# Substitutions in a minibinder against a Hydrocarboniphaga protein

The target was a putative polyhydroxyalkanoic acid system protein from Hydrocarboniphaga, or possibly one domain of it: MADIEVVRAHGRSVAEARQIVDGLIGKLAKEFDLKHAWDGDTLKFERSGLSGQMAITAQDVKISAKLGMLLKPMKGRIEKEILGMLDRKLA

The starting design was a 92-residue minibinder: SEEFLKEVIFIAIVGGIAQEMLEAAQRGDRERAQRLRLDLGRFYQKNRESPAAQDPEVARAARALYEDPEFVPERIARRFRALRARLARLAQ

Predicted complex (target, then binder):
């Protein structure tokens, strides 16, 4: 029941994709006080008001997040911006 | 942009803490409501430079929530509705 779902293919190894995702979430976690932890190849993050995960396979990265009712009208724009960020990081 | 996503994250977190606080107050869970109130205040102060945090209506509604220790559900609901409405306008 995620509000946001973005999938982006990558041409990297799983280990390399994990490093990139870990760096991204580490910066956000410090800024916004998120708890985060790896469960296998899925990085889970949470705090009051924001939760989700970034799942890595050999082929892609899938981001899913709960943002609440407030931001539902912005779903498409938020997903587009997340995809743009992934494009830059995973290129 | 990175700035847009950070604003979205700020809005999501502030709105979510406030919603959870209302829900806790409605259940009579005063311990959780108090933890959420303090979390809201800390989060707001840490992120006070965010454009949404500097909006006068957001600031007023958020402050009314994190400065009120009594957890009267009707009062929290009114303040949450004001905060939610303003945050939704900023998110457009």
């Amino acid at each position: 029941m995620a509000d946001i779902e973005v999938v982006r293919a990558h041409g990297r190894s799983v280990a390399e994709a994990r490093q990139i995702v870990d760096g991204l979430i580490g910066k956000l976690a410090k800024e916004f006080d998120l708890k985060h932890a790896w469960d296998g190849d899925t990085l889970k993050f949470e705090r009051s008001g924001l939760s989700g995960q970034m799942a890595i396979t050999a082929q892609d990265v899938k981001i899913s997040a709960k943002l609440g009712m407030l931001l539902k009208p912005m779903k498409g724009r938020i997903e587009k911006e997340i995809l743009g960020m992934l494009d830059r990081k995973l290129a | 942009s990175e700035e847009f996503l950070k604003e979205v994250i700020f809005i999501a977190i502030v709105g979510g803490i406030a919603q959870e606080m209302l829900e806790a107050a409605q259940r009579g869970d005063r311990e959780r409501a108090q933890r959420l109130r303090l979390d809201l205040g800390r989060f707001y102060q840490k992120n006070r430079e965010s454009p949404a945090a500097q909006d006068p209506e957001v600031a007023r509604a958020a402050r009314a929530l994190y400065e009120d220790p009594e957890f009267v559900p009707e009062r929290i609901a009114r303040r949450f509705r004001a905060l939610r409405a303003r945050l939704a306008r900023l998110a457009q």

The site combined a nonpolar surface, including target Phe32, Leu50, Leu70, Leu71, Met74, Ile78, Ile82 and Met85, with polar residues such as Glu31, Asp33, Arg47, Ser48 and Glu81. Helix 1 of the starting binder lay across this surface. Its helix 2 met target Arg47 and the stretch from Lys30 to Asp33, while its helix 4 rested against target Leu70. All structures described here, and all gains, losses and neutral effects, were computed rather than measured.

## A12G/I13E

The A12G/I13E mutant was predicted to bind far less strongly than the starting design. Binder Ile13 had nestled against target Phe32, Arg47 and Leu50, while binder Ala12 grazed target Gly49, Leu67 and Leu71. The mutant could not be placed reliably on the target. Burying a carboxylate is costly and glycine destabilizes helices, so either substitution could have been responsible. Neither was kept.

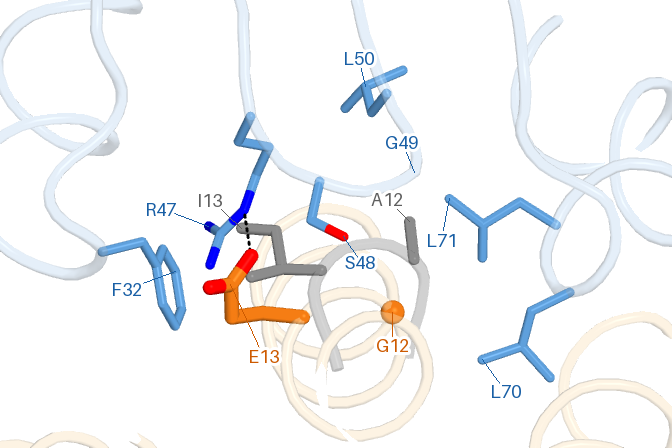
Binder A12G and I13E near target Phe32, Arg47, Leu50 and Leu71, with old side chains in gray, new ones in orange and target residues in blue. Here and below, any dashes link polar atoms that lie close in one sampled model; the description keeps to bonds found in a majority of the models.

## I11K/F43V

The predicted outcome for I11K/F43V was essentially no change in affinity. Binder Ile11 had leaned on target Leu70 and Leu71, whereas lysine found no lasting partner. Binder Phe43 had met target Phe32, whereas valine only brushed target Arg47. The old contacts may have been dispensable, or offset by a new salt bridge from binder Glu2 to target Lys27. The starting design remained the current lead.

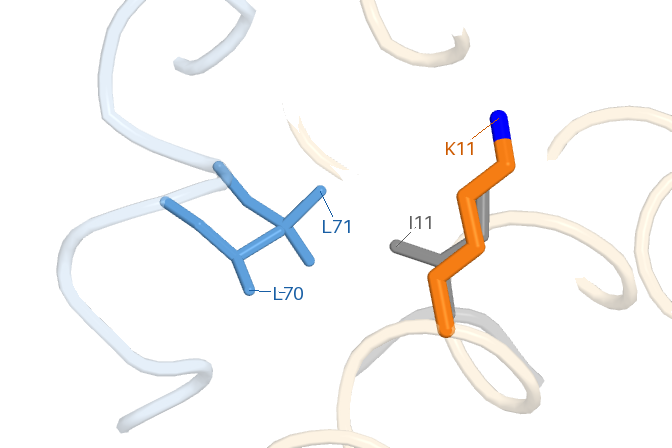
Binder I11K beside target Leu70 and Leu71.

## L5A/D39N

For L5A/D39N, predicted affinity fell sharply relative to the current lead. Binder Leu5 had fitted against target Glu81, Ile82 and Met85, and alanine held none of these contacts. At binder position 39, the salt bridge to target Arg47 became a hydrogen bond. Lost packing and lost charge pairing were both plausible causes, and the pair was discarded.

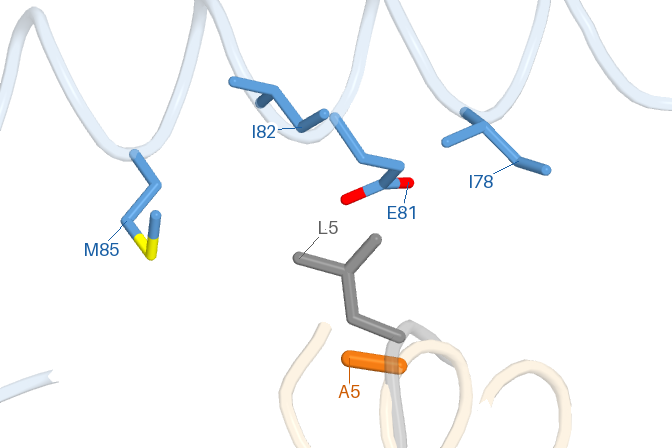
Binder L5A with target Ile78, Glu81, Ile82 and Met85.

## Q92F

In essence, Q92F left modelled binding where it was. The binder's terminal residue only skimmed target Met74, whether glutamine or phenylalanine, so the ring presumably buried little surface. Gln92 was retained.

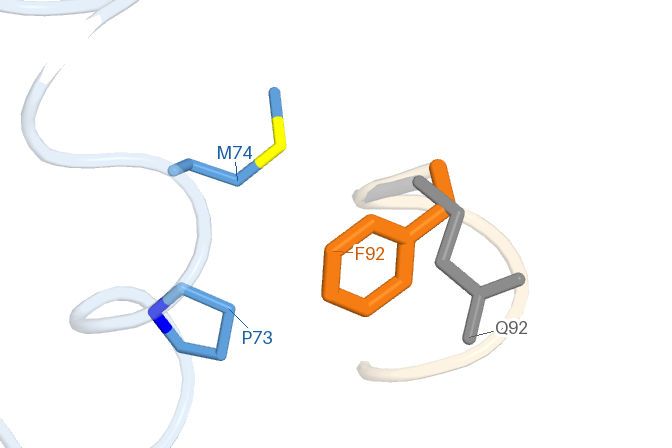
Binder Q92F near target Pro73 and Met74.

## N47Q/S50R

The N47Q/S50R mutant was expected to bind more tightly than the current lead. Binder Gln47 preserved the contact that asparagine had made with target Phe32 and added a hydrogen bond to the backbone of target Glu31. Where binder Ser50 had lacked a stable partner, arginine formed a salt bridge with target Glu31 and lay against Phe32. Longer side chains appeared to bring this edge of the site within reach, although this mutant did not separate their contributions. Both substitutions were carried forward.

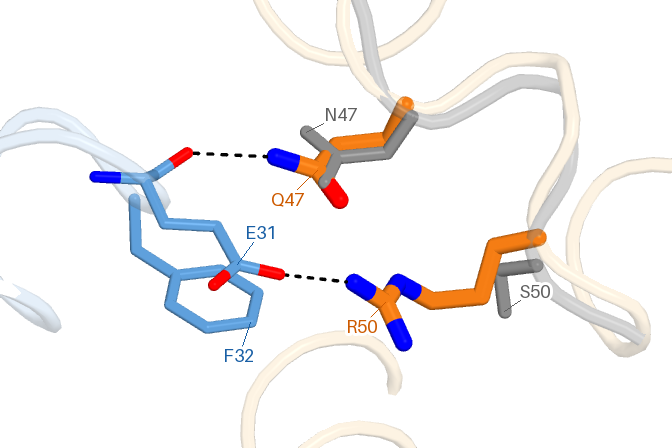
Binder N47Q and S50R with target Glu31 and Phe32.

## L5K

The L5K mutant was predicted to bind much less strongly than the new lead. In place of leucine's packing against target Glu81, Ile82 and Met85, binder Lys5 made only glancing contact with Met85. Binder Ser1 also lost its backbone hydrogen bond to target Glu81. New contacts from binder Gln19 and Phe43 evidently did not compensate. The position seemed to need nonpolar bulk despite the nearby glutamate, and Leu5 stayed.

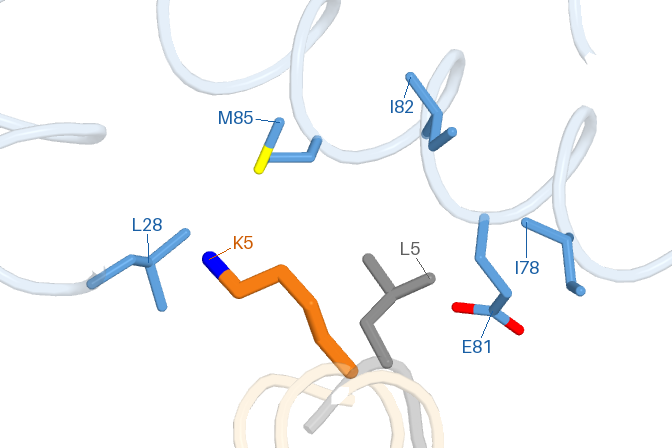
Binder L5K among target Leu28, Ile78, Glu81, Ile82 and Met85.

## V8W/A88L

For V8W/A88L, the predicted outcome was about the same affinity. Binder Val8 had touched target Ile78, and tryptophan extended this to target Arg77 and Glu81. Binder residue 88 stayed at the fringe of target Leu70. Binder Gln92 gained contact with target Met74, but binder Phe4 and Ile11 lost target Arg77 and Leu70, respectively. Packing seemed merely redistributed, and the lead was unchanged.

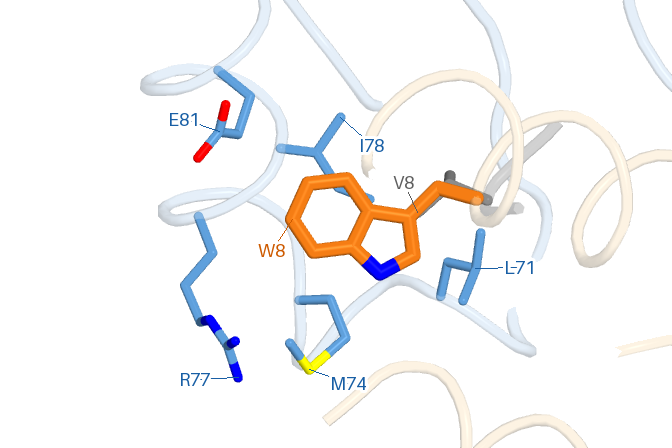
Binder V8W with target Leu71, Met74, Arg77, Ile78 and Glu81.

## K6W/K46Y

With K6W/K46Y, computed affinity dropped below that of the current lead. Binder Trp6 still met target Leu28 and Phe32, but lacked lysine's packing and salt bridge with target Glu31. Binder Lys46 had paired with target Asp33 and hydrogen-bonded to the Lys30 backbone, whereas tyrosine made no persistent contact. Removing two positive charges from this acidic stretch may have outweighed the packing gained elsewhere. Both lysines were retained.

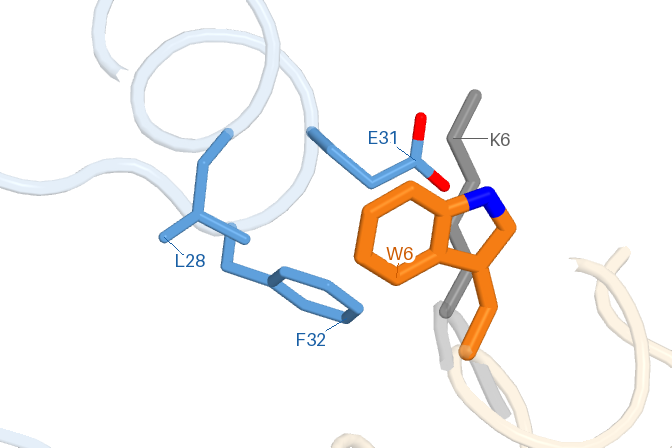
Binder K6W beside target Leu28, Glu31 and Phe32.

## E20A/R50Y

Overall, E20A/R50Y pushed predicted binding downward. Binder Glu20 had rested on target Ser48 and hydrogen-bonded to the Gly49 backbone, and alanine did neither. Binder Tyr50 stayed against target Phe32 but replaced arginine's salt bridge to target Glu31 with a hydrogen bond. Either change could have accounted for the decline, and neither was adopted.

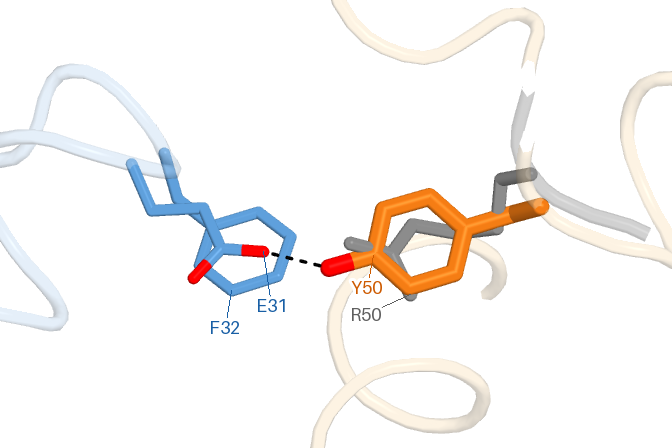
Binder R50Y with target Glu31 and Phe32.

## V8A/R50S

The V8A/R50S mutant was expected to bind about as well as the current lead. Binder Ala8 kept valine's contact with target Ile78 and also met Leu71, while binder Ser50 gave up arginine's contacts with target Glu31 and Phe32. Unless V8A masked a loss, Arg50 contributed little, which pointed tentatively to Gln47 as the source of the earlier gain. The lead kept Val8 and Arg50.

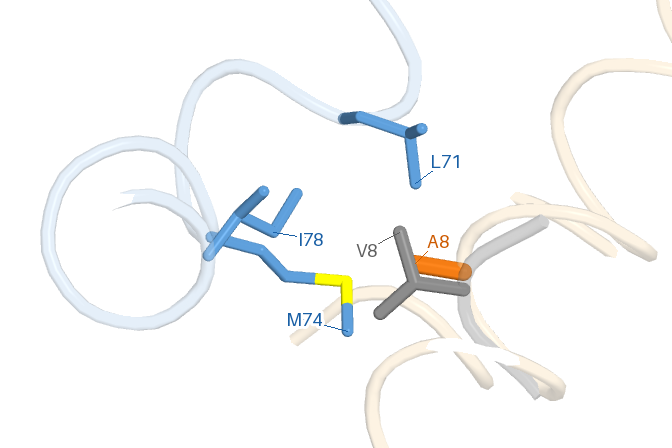
Binder V8A near target Leu71, Met74 and Ile78.

## L5A/E20D

The L5A/E20D mutant was predicted to bind less strongly than the current lead. Binder Ala5 only grazed target Glu81, losing leucine's contacts with Ile82 and Met85. Binder Asp20 kept the charge of glutamate but scarcely reached target Ser48 and Gly49. Binder Ile11 also disengaged from target Leu70 and Leu71. Shortening side chains toward both ends of helix 1 may have loosened its fit, and the pair was set aside.

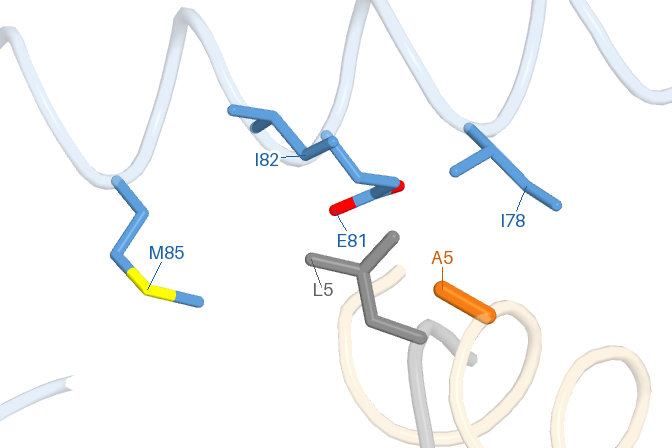
Binder L5A facing target Ile78, Glu81, Ile82 and Met85.

## S1D

The predicted outcome for S1D was no appreciable change in affinity. Binder Ser1 had made a backbone hydrogen bond to target Glu81. Aspartate formed a salt bridge with target Arg88 but brought its negative charge close to that of Glu81, so attraction and repulsion may have cancelled. Ser1 remained in the lead.

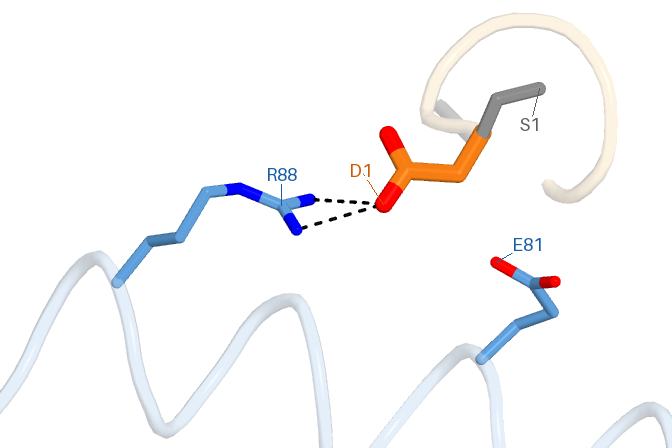
Binder S1D with target Glu81 and Arg88.

## K46R

For K46R, modelled affinity stayed level with the current lead. Binder Arg46 maintained the hydrogen bond to the backbone of target Lys30 but lost lysine's packing and salt bridge with target Asp33. That salt bridge therefore seemed inessential, at least while the positive charge and backbone bond remained. The substitution was not carried forward.

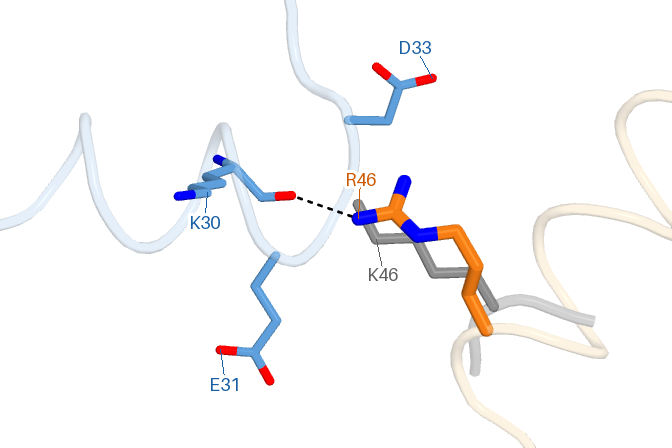
Binder K46R beside target Lys30, Glu31 and Asp33.

## Q19M

On balance, Q19M pushed predicted binding upward. Neither glutamine nor methionine at binder position 19 engaged the target consistently. Elsewhere, binder Val8 gained contact with target Leu71, binder Ile11 lost target Leu70, and binder Glu20 lost its hydrogen bond to the target Gly49 backbone. These shifts did not explain the improvement. Q19M joined N47Q/S50R in the current lead.

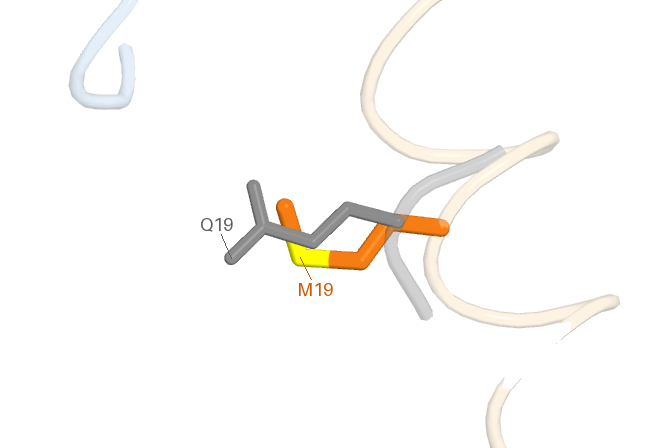
Binder Q19M, with no target residue near enough to be drawn.

## E2Q/D39Y

The E2Q/D39Y mutant was expected to bind far less tightly than the current lead. Binder residue 2 was peripheral before and after, lightly touching target Arg88 and, as glutamine, Met85. Binder Tyr39 exchanged aspartate's salt bridge with target Arg47 for marginal contact with Asp33 and Arg47, and binder Ile13 lost target Leu50. As L5A/D39N had also removed this bridge, D39Y was the likelier cause, although position 39 was never changed alone. The pair was rejected.

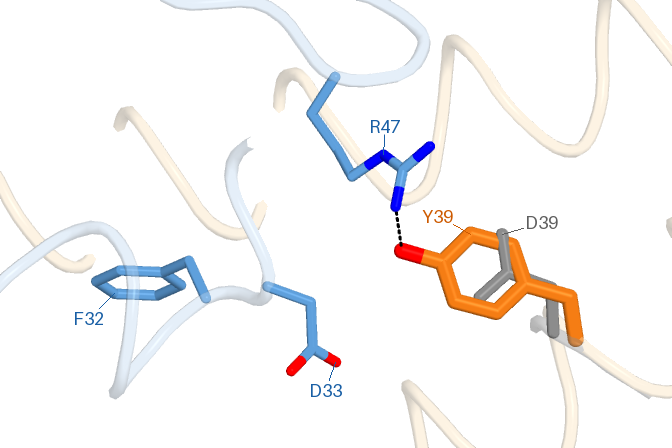
Binder D39Y with target Phe32, Asp33 and Arg47.

## Q47N

The Q47N mutant was predicted to bind less strongly than the current lead. Restoring asparagine to the binder removed the hydrogen bond to the target Glu31 backbone and left only faint contact with target Phe32. Binder Val8 and Ile9 also lost target Leu71 and Leu50, respectively. Because both residues are amides, this isolated reversion suggested that glutamine's extra methylene supplied useful reach. Gln47 was kept.

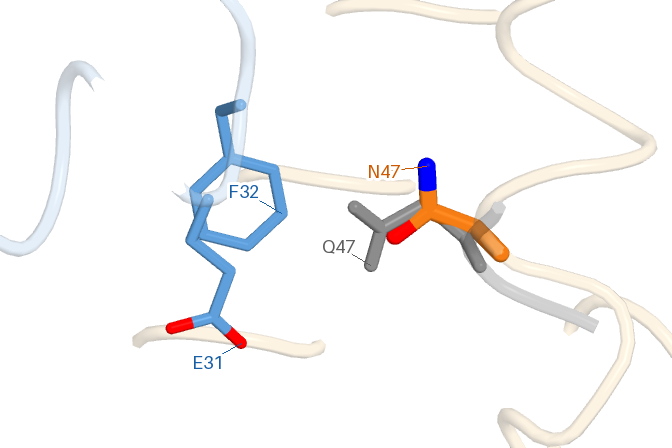
Binder Q47N near target Glu31 and Phe32.

## E20Q

For E20Q, the predicted outcome was a loss of affinity. In the current lead, binder Glu20 lay against target Ser48 and hydrogen-bonded to it, whereas glutamine bonded to the target Gly49 backbone instead. Binder Val8 and Ile9 again lost target Leu71 and Leu50. Together with the less conclusive alanine and aspartate double mutants, this suggested that the target loop preferred a carboxylate at glutamate's length. Glu20 stayed.

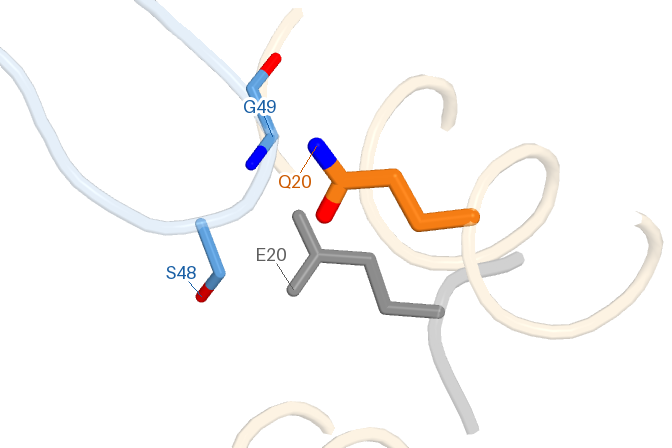
Binder E20Q beside target Ser48 and Gly49.

## L5A

For L5A alone, computed affinity fell relative to the current lead. Binder Leu5 had sat against target Glu81 and Ile82, while alanine merely brushed target Met85. In agreement with L5K, the position appeared to require a sizeable nonpolar side chain. The decline was smaller than for L5A/D39N, hinting at an added cost from D39N, although the parent designs differed. Leu5 was retained.

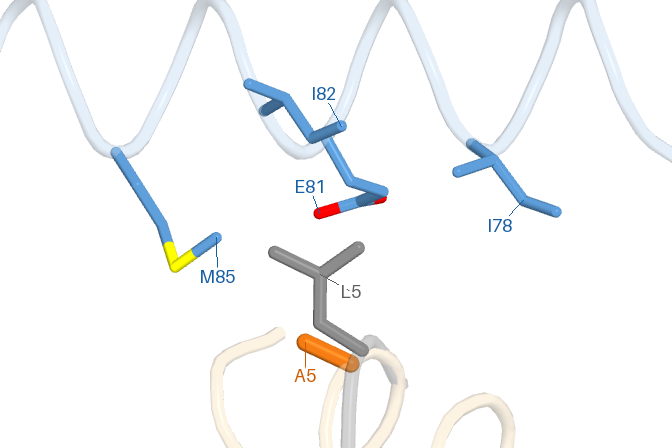
Binder L5A alongside target Ile78, Glu81, Ile82 and Met85.

## The Q19M/N47Q/S50R design and the target's preferences

The best design overall carried Q19M/N47Q/S50R and was predicted to bind far more strongly than the start, with a confidently modelled interface: SEEFLKEVIFIAIVGGIAMEMLEAAQRGDRERAQRLRLDLGRFYQKQRERPAAQDPEVARAARALYEDPEFVPERIARRFRALRARLARLAQ

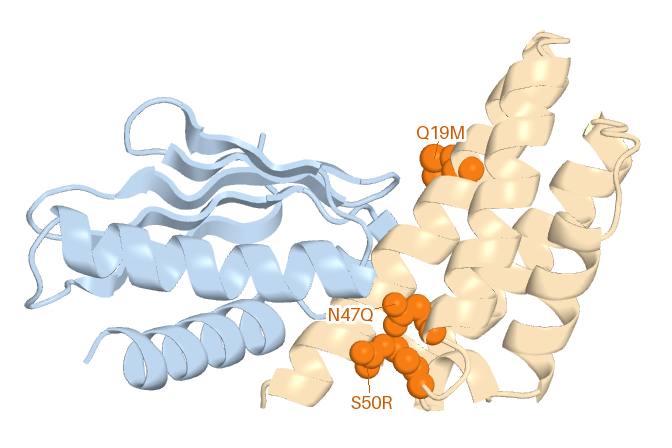
The whole final complex, with the target in pale blue, the binder in pale orange and the Q19M, N47Q and S50R side chains as orange spheres.

The predictions favored a binder helix presenting a nonpolar face to the target. Binder Phe4 and Leu5 covered the target region around Ile78 and Ile82, while binder Ile9 and Ile13 covered target Phe32 and Leu50. Evidence for nonpolar bulk was clearest at position 5. Ile13 was changed only alongside Ala12, and Phe4 and Ile9 were not varied.

Around this core, the predictions favored polar side chains of suitable length and charge: binder Gln47 reaching the target Glu31 backbone, binder Glu20 at target Ser48 and, on the evidence of double mutants, binder Asp39 opposite target Arg47. Positive charge at binder position 6, 46 or both appeared to suit target Glu31 and Asp33. Binder Met19 was favored without an evident contact, while the value of Arg50 remained uncertain.

Binder positions 1, 8, 11, 43, 88 and 92 tolerated the substitutions tried, several only in pairs, without predicted benefit. The models argued against alanine or lysine at binder position 5, shortening Gln47 and neutralizing Glu20. Less directly, they also argued against replacing Asp39, exchanging Lys6 and Lys46 together for aromatic residues, and combining a mid-helix glycine with a negative charge in the nonpolar core.